The target was a DUF3303 domain-containing protein from Frankiaceae, possibly a single domain of it: MATYILCHRHEPAECRFAFAAWRGFDSPLRHGRALASCGRNGQAADARHTIFWTVEAADASAALGYLPAYLTSRTEVVHVAEVPIP

The starting binder was a nanobody (VHH): QVQLVESGGGLAKPGGSLRLSCVATGTVSSDSIRGWYRQAPGKDRELVAEIDSDGEALYADSVKGRFTISRDDAKNAVYLQMSDLKSEDTAVYYCNIDVSESLEEFLASRNYWGQGTRVTVSS

Here is the predicted structure of the unmutated complex.
């Protein structure tokens, strides 16, 4: 098992569809909370919206399995570990 | 009380076409957002297409260019024209009508599901 950060991005116009993609999808991430730039967080940005999750998985493919299909193709998977900052 | 009834499923060959229909039995606001989801055997339900009250549609990557969603507010209906069918399109298709008036209500799942219509694409 390793720690991965799922870095999801979508265009502002796709935002509702990206959240609708969760309907009917079975995942431990559902009904939880995530850090996101979309929604009601201030002025509209012209940049893509971002959502981040931290998950434990056997590999990057398994980490993407936490997400519905629409999100997986729009998500970068980053293998991470704690490092000391000097 | 709103109930959604899907129809139009059936057996198709690869490359074939089917047209799915979903009609609500009660009054549904023209502001509603309407969509189609599908669930293949042993898999989770997945979003296929969605159409908003302005007629703007979005599609899953796997169906873009092959499927077209449309709506008829006078008939309380939503449709899915499926073309160039592939074996991976085999699933039960469910319509969803979302009556949420805010992001908070959308996230709280103020929506209705149909009972599903089966589509089988076999070579």
């Amino acid at each position: 098992m390793a720690t991965y950060i799922l870095c999801h991005r979508h265009e502002p116009a796709e935002c509702r569809f990206a959240f609708a993609a969760w309907r009917g999808f079975d995942s431990p991430l559902r009904h939880g909370r995530a850090l996101a730039s979309c929604g009601r967080n201030g002025q509209a940005a012209d940049a893509r919206h971002t959502i981040f999750w931290t998950v434990e998985a056997a590999d990057a493919s398994a980490a993407l399995g936490y997400l519905p299909a629409y999100l997986t193709s729009r998500t970068e998977v980053v293998h991470v570990a704690e490092v000391p900052i000097p | 009380q709103v109930q959604l009834v899907e129809s139009g499923g059936g057996l198709a060959k690869p490359g074939g076409s089917l047209r799915l229909s979903c009609v609500a039995t009660g009054t549904v606001s023209s502001d509603s957002i309407r969509g189609w989801y599908r669930q293949a055997p042993g898999k989770d339900r997945e979003l296929v297409a969605e159409i908003d009250s302005d007629g703007e549609a979005l599609y899953a990557d796997s169906v873009k260019g092959r499927f077209t969603i449309s709506r008829d507010d006078a008939k309380n209906a939503v449709y899915l024209q499926m073309s160039d069918l592939k074996s991976e399109d085999t699933a039960v298709y469910y319509c969803n009508i979302d009556v949420s008036e805010s992001l908070e209500e959308f996230l709280a799942s103020r929506n209705y599901w149909g009972q599903g219509t089966r589509v089988t694409v076999s070579s």

The site centred on a target helix bearing R16, F17, F19, A20 and A21, continued into the loop from R23 to D26, and took in S73 and R74. The nanobody covered it with both CDR loops and framework. Residues are numbered sequentially along each chain, without an antibody scheme. Every structure and every effect on binding here was computed, and none was measured.

The first candidate combined L58S in CDR2 with F106I in CDR3. L58 had rested on target F17, and F106 on target R16, F19, A20 and R23. This variant was predicted to be a far weaker binder than the starting design. S58 still met F17, but I106 lost F19, and binder N96 lost its hydrogen bond to R23. Both swaps shrank a nonpolar side chain, so either could have been costly.

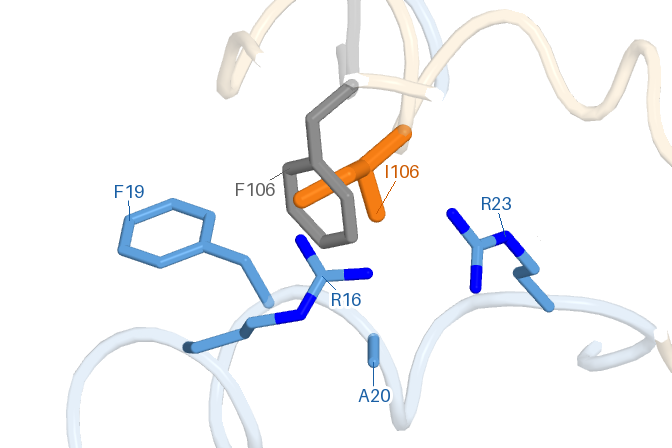
F106I beside target R16, F19, A20 and R23, with the old side chain gray, the new one orange and target residues blue. The close-ups each come from a single predicted structure, whose polar contacts are dashed; a bond that most other predictions lack is treated as absent in the text.

Next came G55L in CDR2 and L103F in CDR3, where neither original residue had a lasting contact with the target. Predicted binding improved, and the pair became the best design so far. L55 still made no contact, whereas F103 reached target F19. The new meeting of aromatic rings was the likelier cause, although this candidate alone could not separate the swaps.

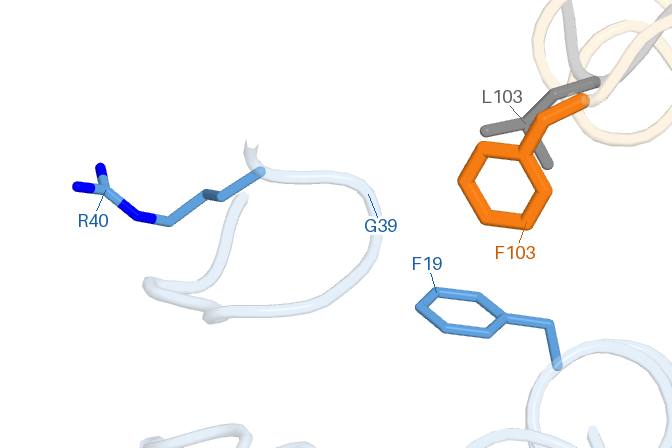
L103F with target F19, G39 and R40.

F103L then exchanged the ring lying against target F19 for leucine, leaving L55 in place. Carrying this swap, the binder was expected to attach less firmly. L103 did not hold on to F19. This isolated the value of the phenylalanine, which probably came from its longer reach and broad, flat face.

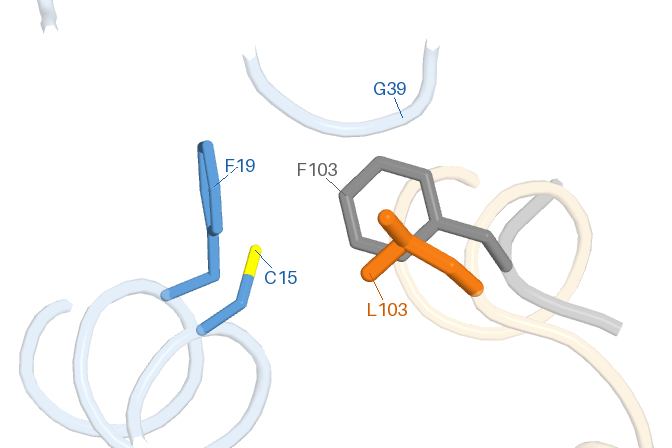
F103L with target C15, F19 and G39.

The next candidate, L58V, shortened the side chain that lay on target F17. With valine in place, predicted binding fell sharply. The complex could not be modelled reliably, so there were no new contacts to interpret. Valine is a carbon shorter and branches nearer the backbone, and it may have fitted F17 poorly.

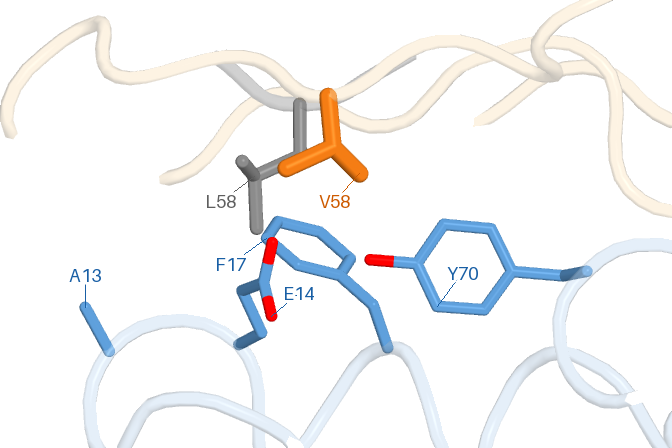
L58V with target A13, E14, F17 and Y70.

Another candidate paired F103L with R110N in CDR3. F103 had touched target F19, while binder R110 had no regular partner. When both went in, predicted affinity dropped. Neither new residue engaged the target. The result resembled F103L alone, so losing the ring was probably explanation enough.

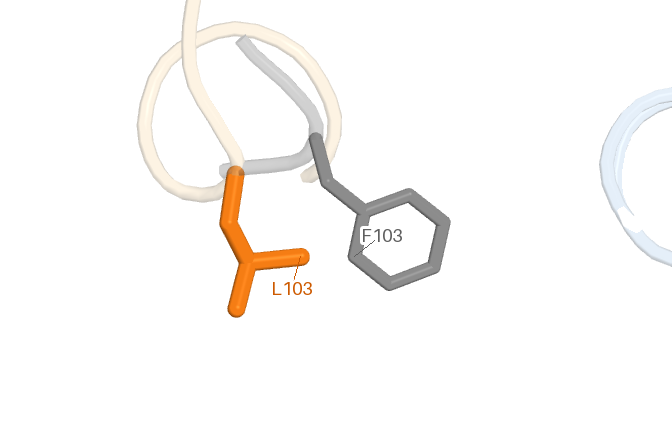
F103L, with the old binder laid onto the new pose and no target residue close enough to draw.

L58Y and Y59T changed neighbours in CDR2. L58 had leaned on target F17, and Y59 had only grazed target F17 and Y70. This variant was computed to bind far less tightly than the best design so far, and its placement on the target was uncertain. A bulky tyrosine may have suited position 58 poorly, but the loss of the ring at 59 could also have mattered.

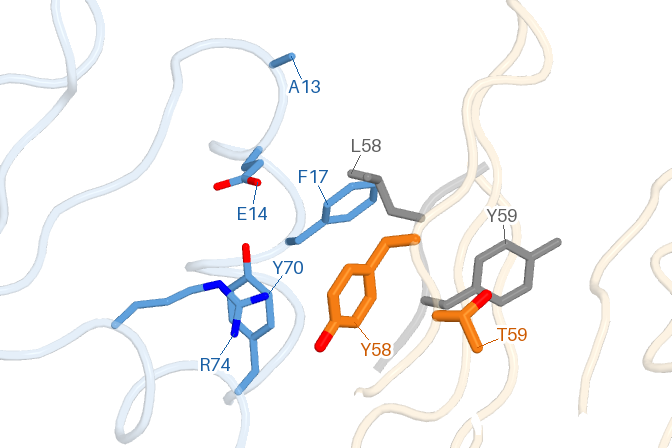
L58Y and Y59T with target A13, E14, F17, Y70 and R74.

L58E and F106E put acids in place of the leucine on target F17 and the ring spanning target R16, F19, A20 and R23. The result was a much weaker binder in the prediction. E106 formed salt bridges with target R23 and R40, and E58 hydrogen-bonded to target Y70 but sat near the like charge of target E14. Binder D44 and R45 lost their hydrogen bonds to the target loop. The new polar contacts apparently could not repay these losses and the missing nonpolar surface.

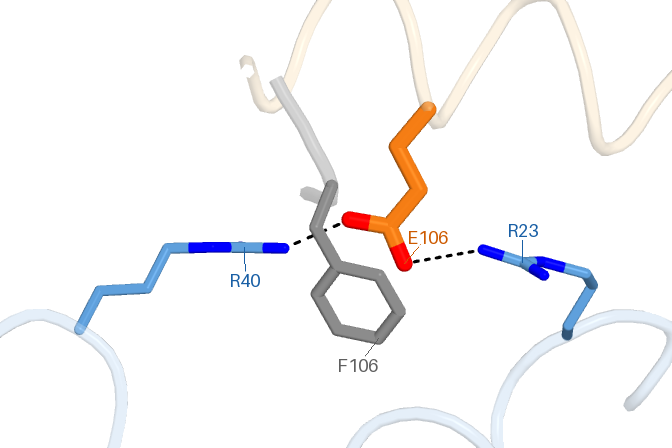
F106E with target R23 and R40, the old binder laid onto the new pose.

N111W enlarged a CDR3 residue that had only brushed target R23. Modelled binding deteriorated against the best design so far. W111 did settle against R23, as did binder D98, so the contacts did not explain the decline. A ring on an arginine is often favourable, but an added contact does not guarantee a better interface.

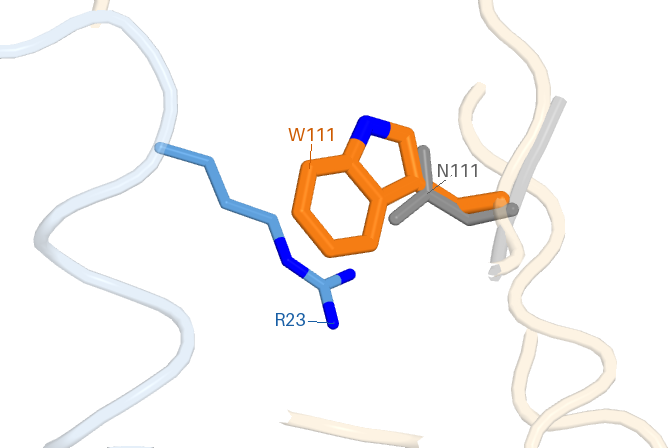
N111W with target R23.

The following candidate carried Y59W and L107D. Y59 had lightly touched target F17 and Y70, and L107 in CDR3 had lain against target F19. With both, the binder was predicted to attach far less firmly. W59 only skimmed Y70, D107 left the target, and binder D44 lost hold of target D26. Replacing a nonpolar partner of F19 with a charge was a plausible cause, though it was not tested separately.

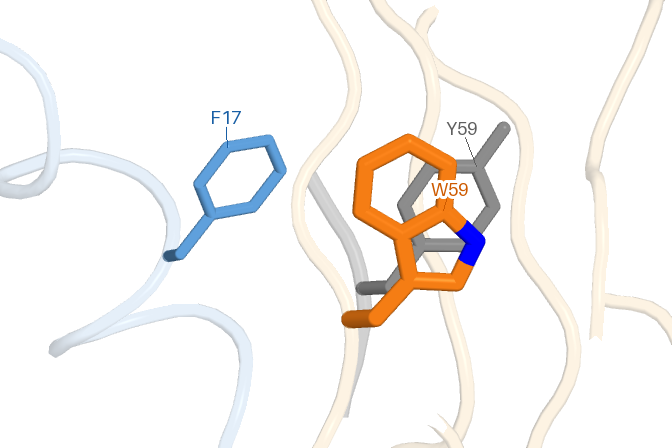
Y59W with target F17.

E50T and F106L came next. E50 in CDR2 had formed a salt bridge with target R16 and touched F17, while F106 had covered target R16, F19, A20 and R23. With these in place, predicted binding fell steeply. T50 kept only F17, and L106 only R16 and F19. Leucine seemed too small to span the helix and loop together, but the swap at 50 may have shared the blame.

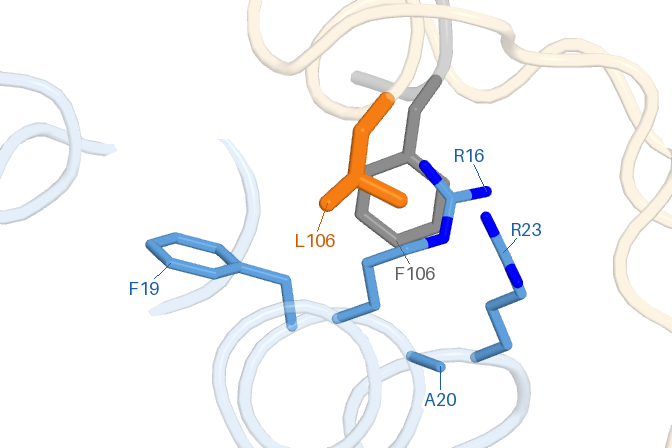
F106L with target R16, F19, A20 and R23.

E50N, on its own, replaced the glutamate that paired with target R16 and touched F17. Predicted affinity rose, and this became the best design so far. N50 kept F17 without the salt bridge, and binder N111 came to rest on target R23. Burying a charge costs its favourable contacts with water, so a shorter, neutral amide may have sat more comfortably beside the F17 ring.

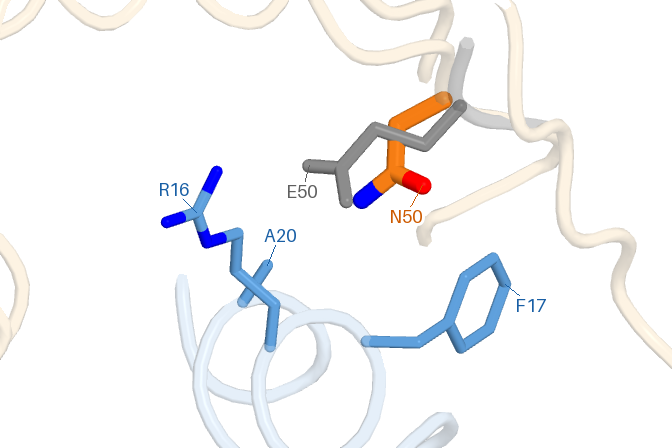
E50N with target R16, F17 and A20.

L58V was then tried alongside N50, again replacing the leucine on target F17. This variant was predicted to bind much less tightly than the best design so far. V58 touched target F17 and Y70, but the binder shifted, and its D44 and R45 lost their hydrogen bonds to target D26 and G24. Leucine's length may have helped seat the whole nanobody.

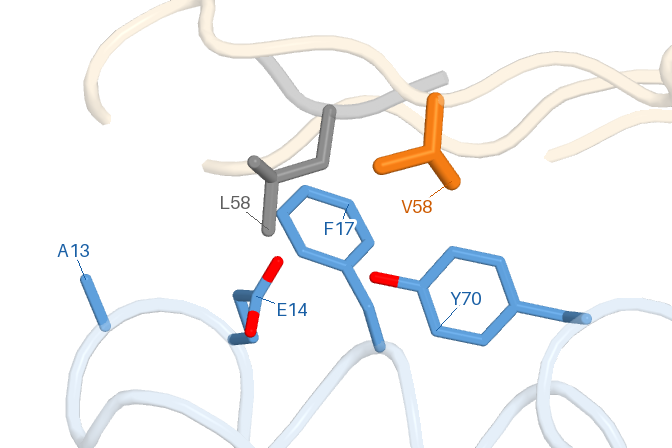
L58V with target A13, E14, F17 and Y70.

N50F and Y59L altered one residue that touched target F17 and another at the fringe of target F17 and Y70. Together they made a far weaker binder by prediction. F50 still met F17 and L59 only grazed it, while binder D61 lost its hydrogen bond to target S73, and the F106 backbone lost one to target R23. Crowding at 50 or the missing tyrosine at 59 could have disturbed the fit.

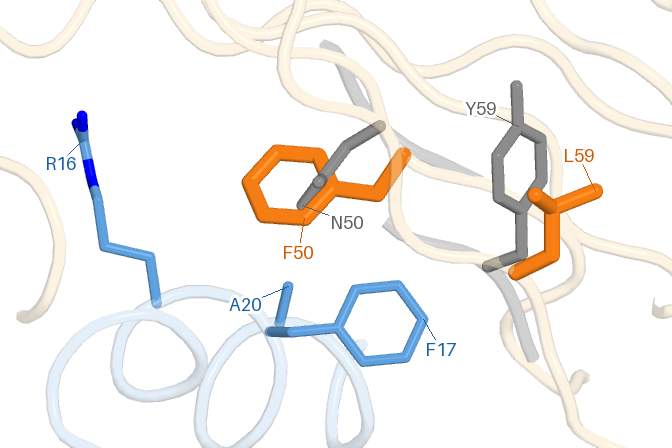
The N50F and Y59L candidate with target R16, F17 and A20.

N50M and F106W enlarged two side chains. N50 had touched target F17, and F106 had covered target R16, F19, A20 and R23, with a backbone hydrogen bond to R23. Computed binding worsened greatly. M50 spread onto R16 and A20, but W106 lost R23 altogether. Two larger residues may have competed for the same stretch of helix.

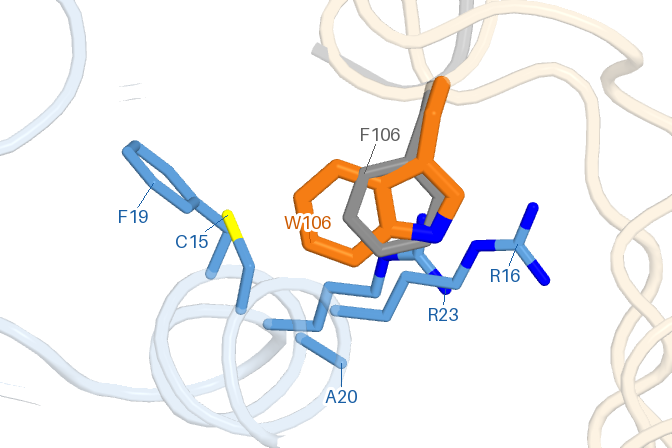
F106W with target C15, R16, F19, A20 and R23.

The next pair was I33W in CDR1 and A57P in CDR2. I33 had touched target R16, and A57 had stayed clear of the target. Carrying both, the binder was expected to attach more firmly, and it became the best design so far. W33 covered R16 and A20, binder L58 gained target E14, and binder N96 hydrogen-bonded to target R23, although F106 gave up F19 and its backbone bond. The broad indole may have filled space over the small A20, or P57, which made no contact, may have stiffened its loop.

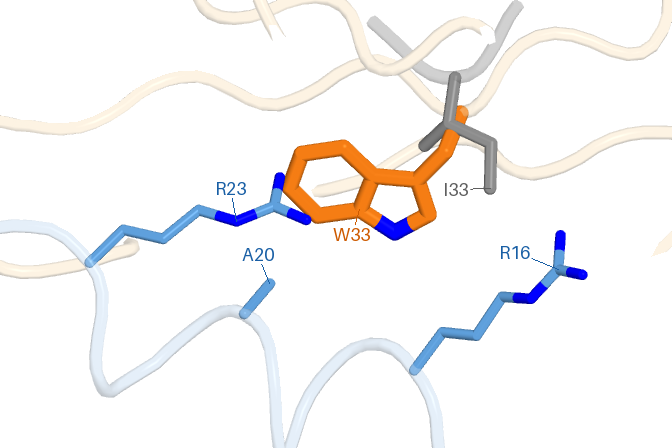
I33W with target R16, A20 and R23.

N50E was then combined with E101K in CDR3. N50 had touched target F17, and E101 had no persistent contact. With these swaps, predicted binding fell a long way. E50 recovered its salt bridge to target R16, but binder D52 lost its own, and W33 lost target A20. K101 made no contact. This fitted the earlier preference for asparagine at 50, though adding a positive charge near an arginine-rich site might also have hurt.

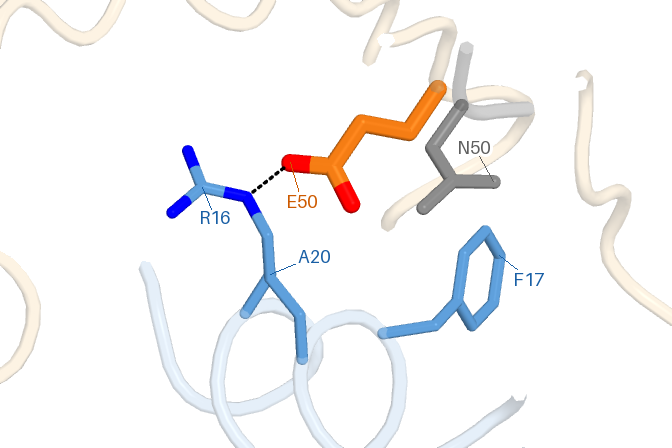
N50E with target R16, F17 and A20.

W33I and F103L removed two aromatic side chains. W33 had covered target R16 and A20, and F103 by now reached target C15, F19 and C38. When both went in, predicted affinity declined. I33 kept only R16 and L103 only F19, and binder N96 lost its hydrogen bond to target R23. Reduced coverage was the likely reason, but since F103L had been costly alone, this did not establish what W33 contributed.

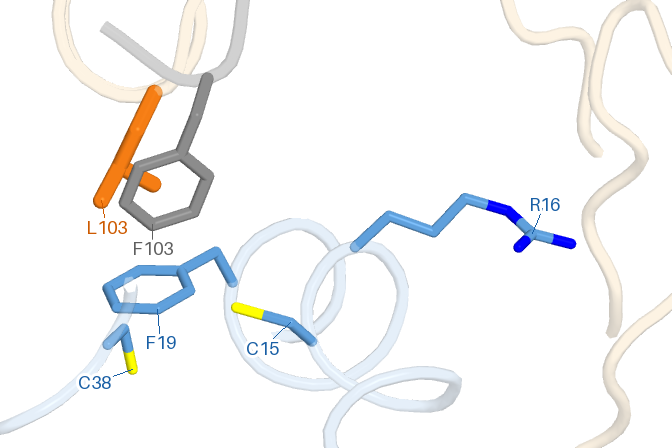
F103L with target C15, R16, F19 and C38.

L58V was also tested in the design containing W33 and P57, where L58 touched target E14 and F17. This variant was modelled as binding far less tightly than the best design so far. V58 met target F17 and Y70 but not E14, and binder D61 lost its salt bridge to target R74. The same large penalty in different backgrounds suggested that leucine's shape mattered as well as its nonpolar character.

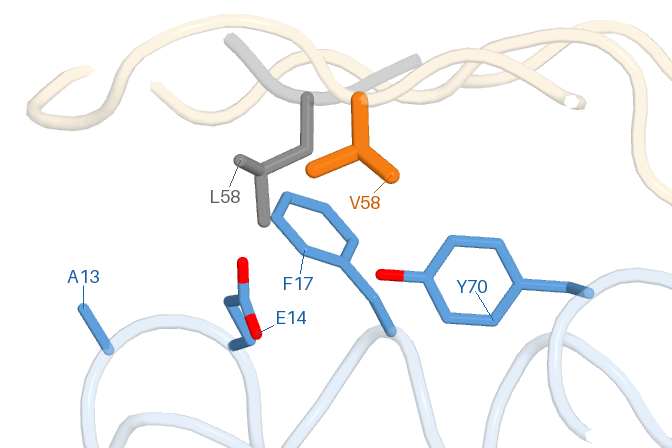
L58V with target A13, E14, F17 and Y70.

The best design overall carried I33W, E50N, G55L, A57P and L103F. It was predicted to bind far better than the start, with a confidently modelled interface: QVQLVESGGGLAKPGGSLRLSCVATGTVSSDSWRGWYRQAPGKDRELVANIDSDLEPLYADSVKGRFTISRDDAKNAVYLQMSDLKSEDTAVYYCNIDVSESFEEFLASRNYWGQGTRVTVSS

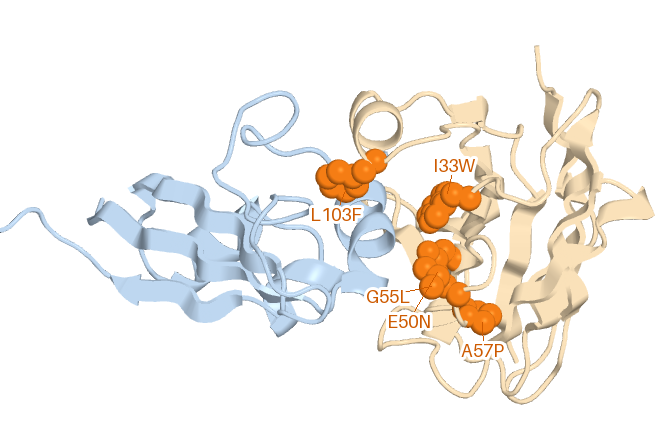
The whole final complex, with the target pale blue, the binder pale orange and side chains that differ from the start as orange spheres.

The predictions favoured a binder that covered the target helix with closely fitted, mostly nonpolar side chains. The clearest preferences, each isolated by a single swap, were leucine over valine at 58 and asparagine over glutamate at 50, both beside target F17, and phenylalanine over leucine at 103, against target F19. The best design also placed W33 over target R16 and A20, F106 across R16, A20 and R23, and L107 on F19, but these positions were only changed in pairs. L55 and P57 made no contact, and their value remained unresolved.

Around this core lay positions that were never varied. Binder L47 covered target F17, A20 and A21, while binder Y37, N96, D98 and W113 surrounded target R23. Binder D44 and R45 held the backbone of the target loop, and binder D52 and D61 paired with target R16 and R74, respectively.

The predictions argued against tryptophan at 111 and, less directly, against replacing Y59 or F106, putting bulky residues at 50, or placing acids at 58, 106 or 107. Although the target offered several arginines, candidates that traded a fitted neutral side chain for a salt bridge fared poorly, so the models favoured preserving shape and nonpolar cover first.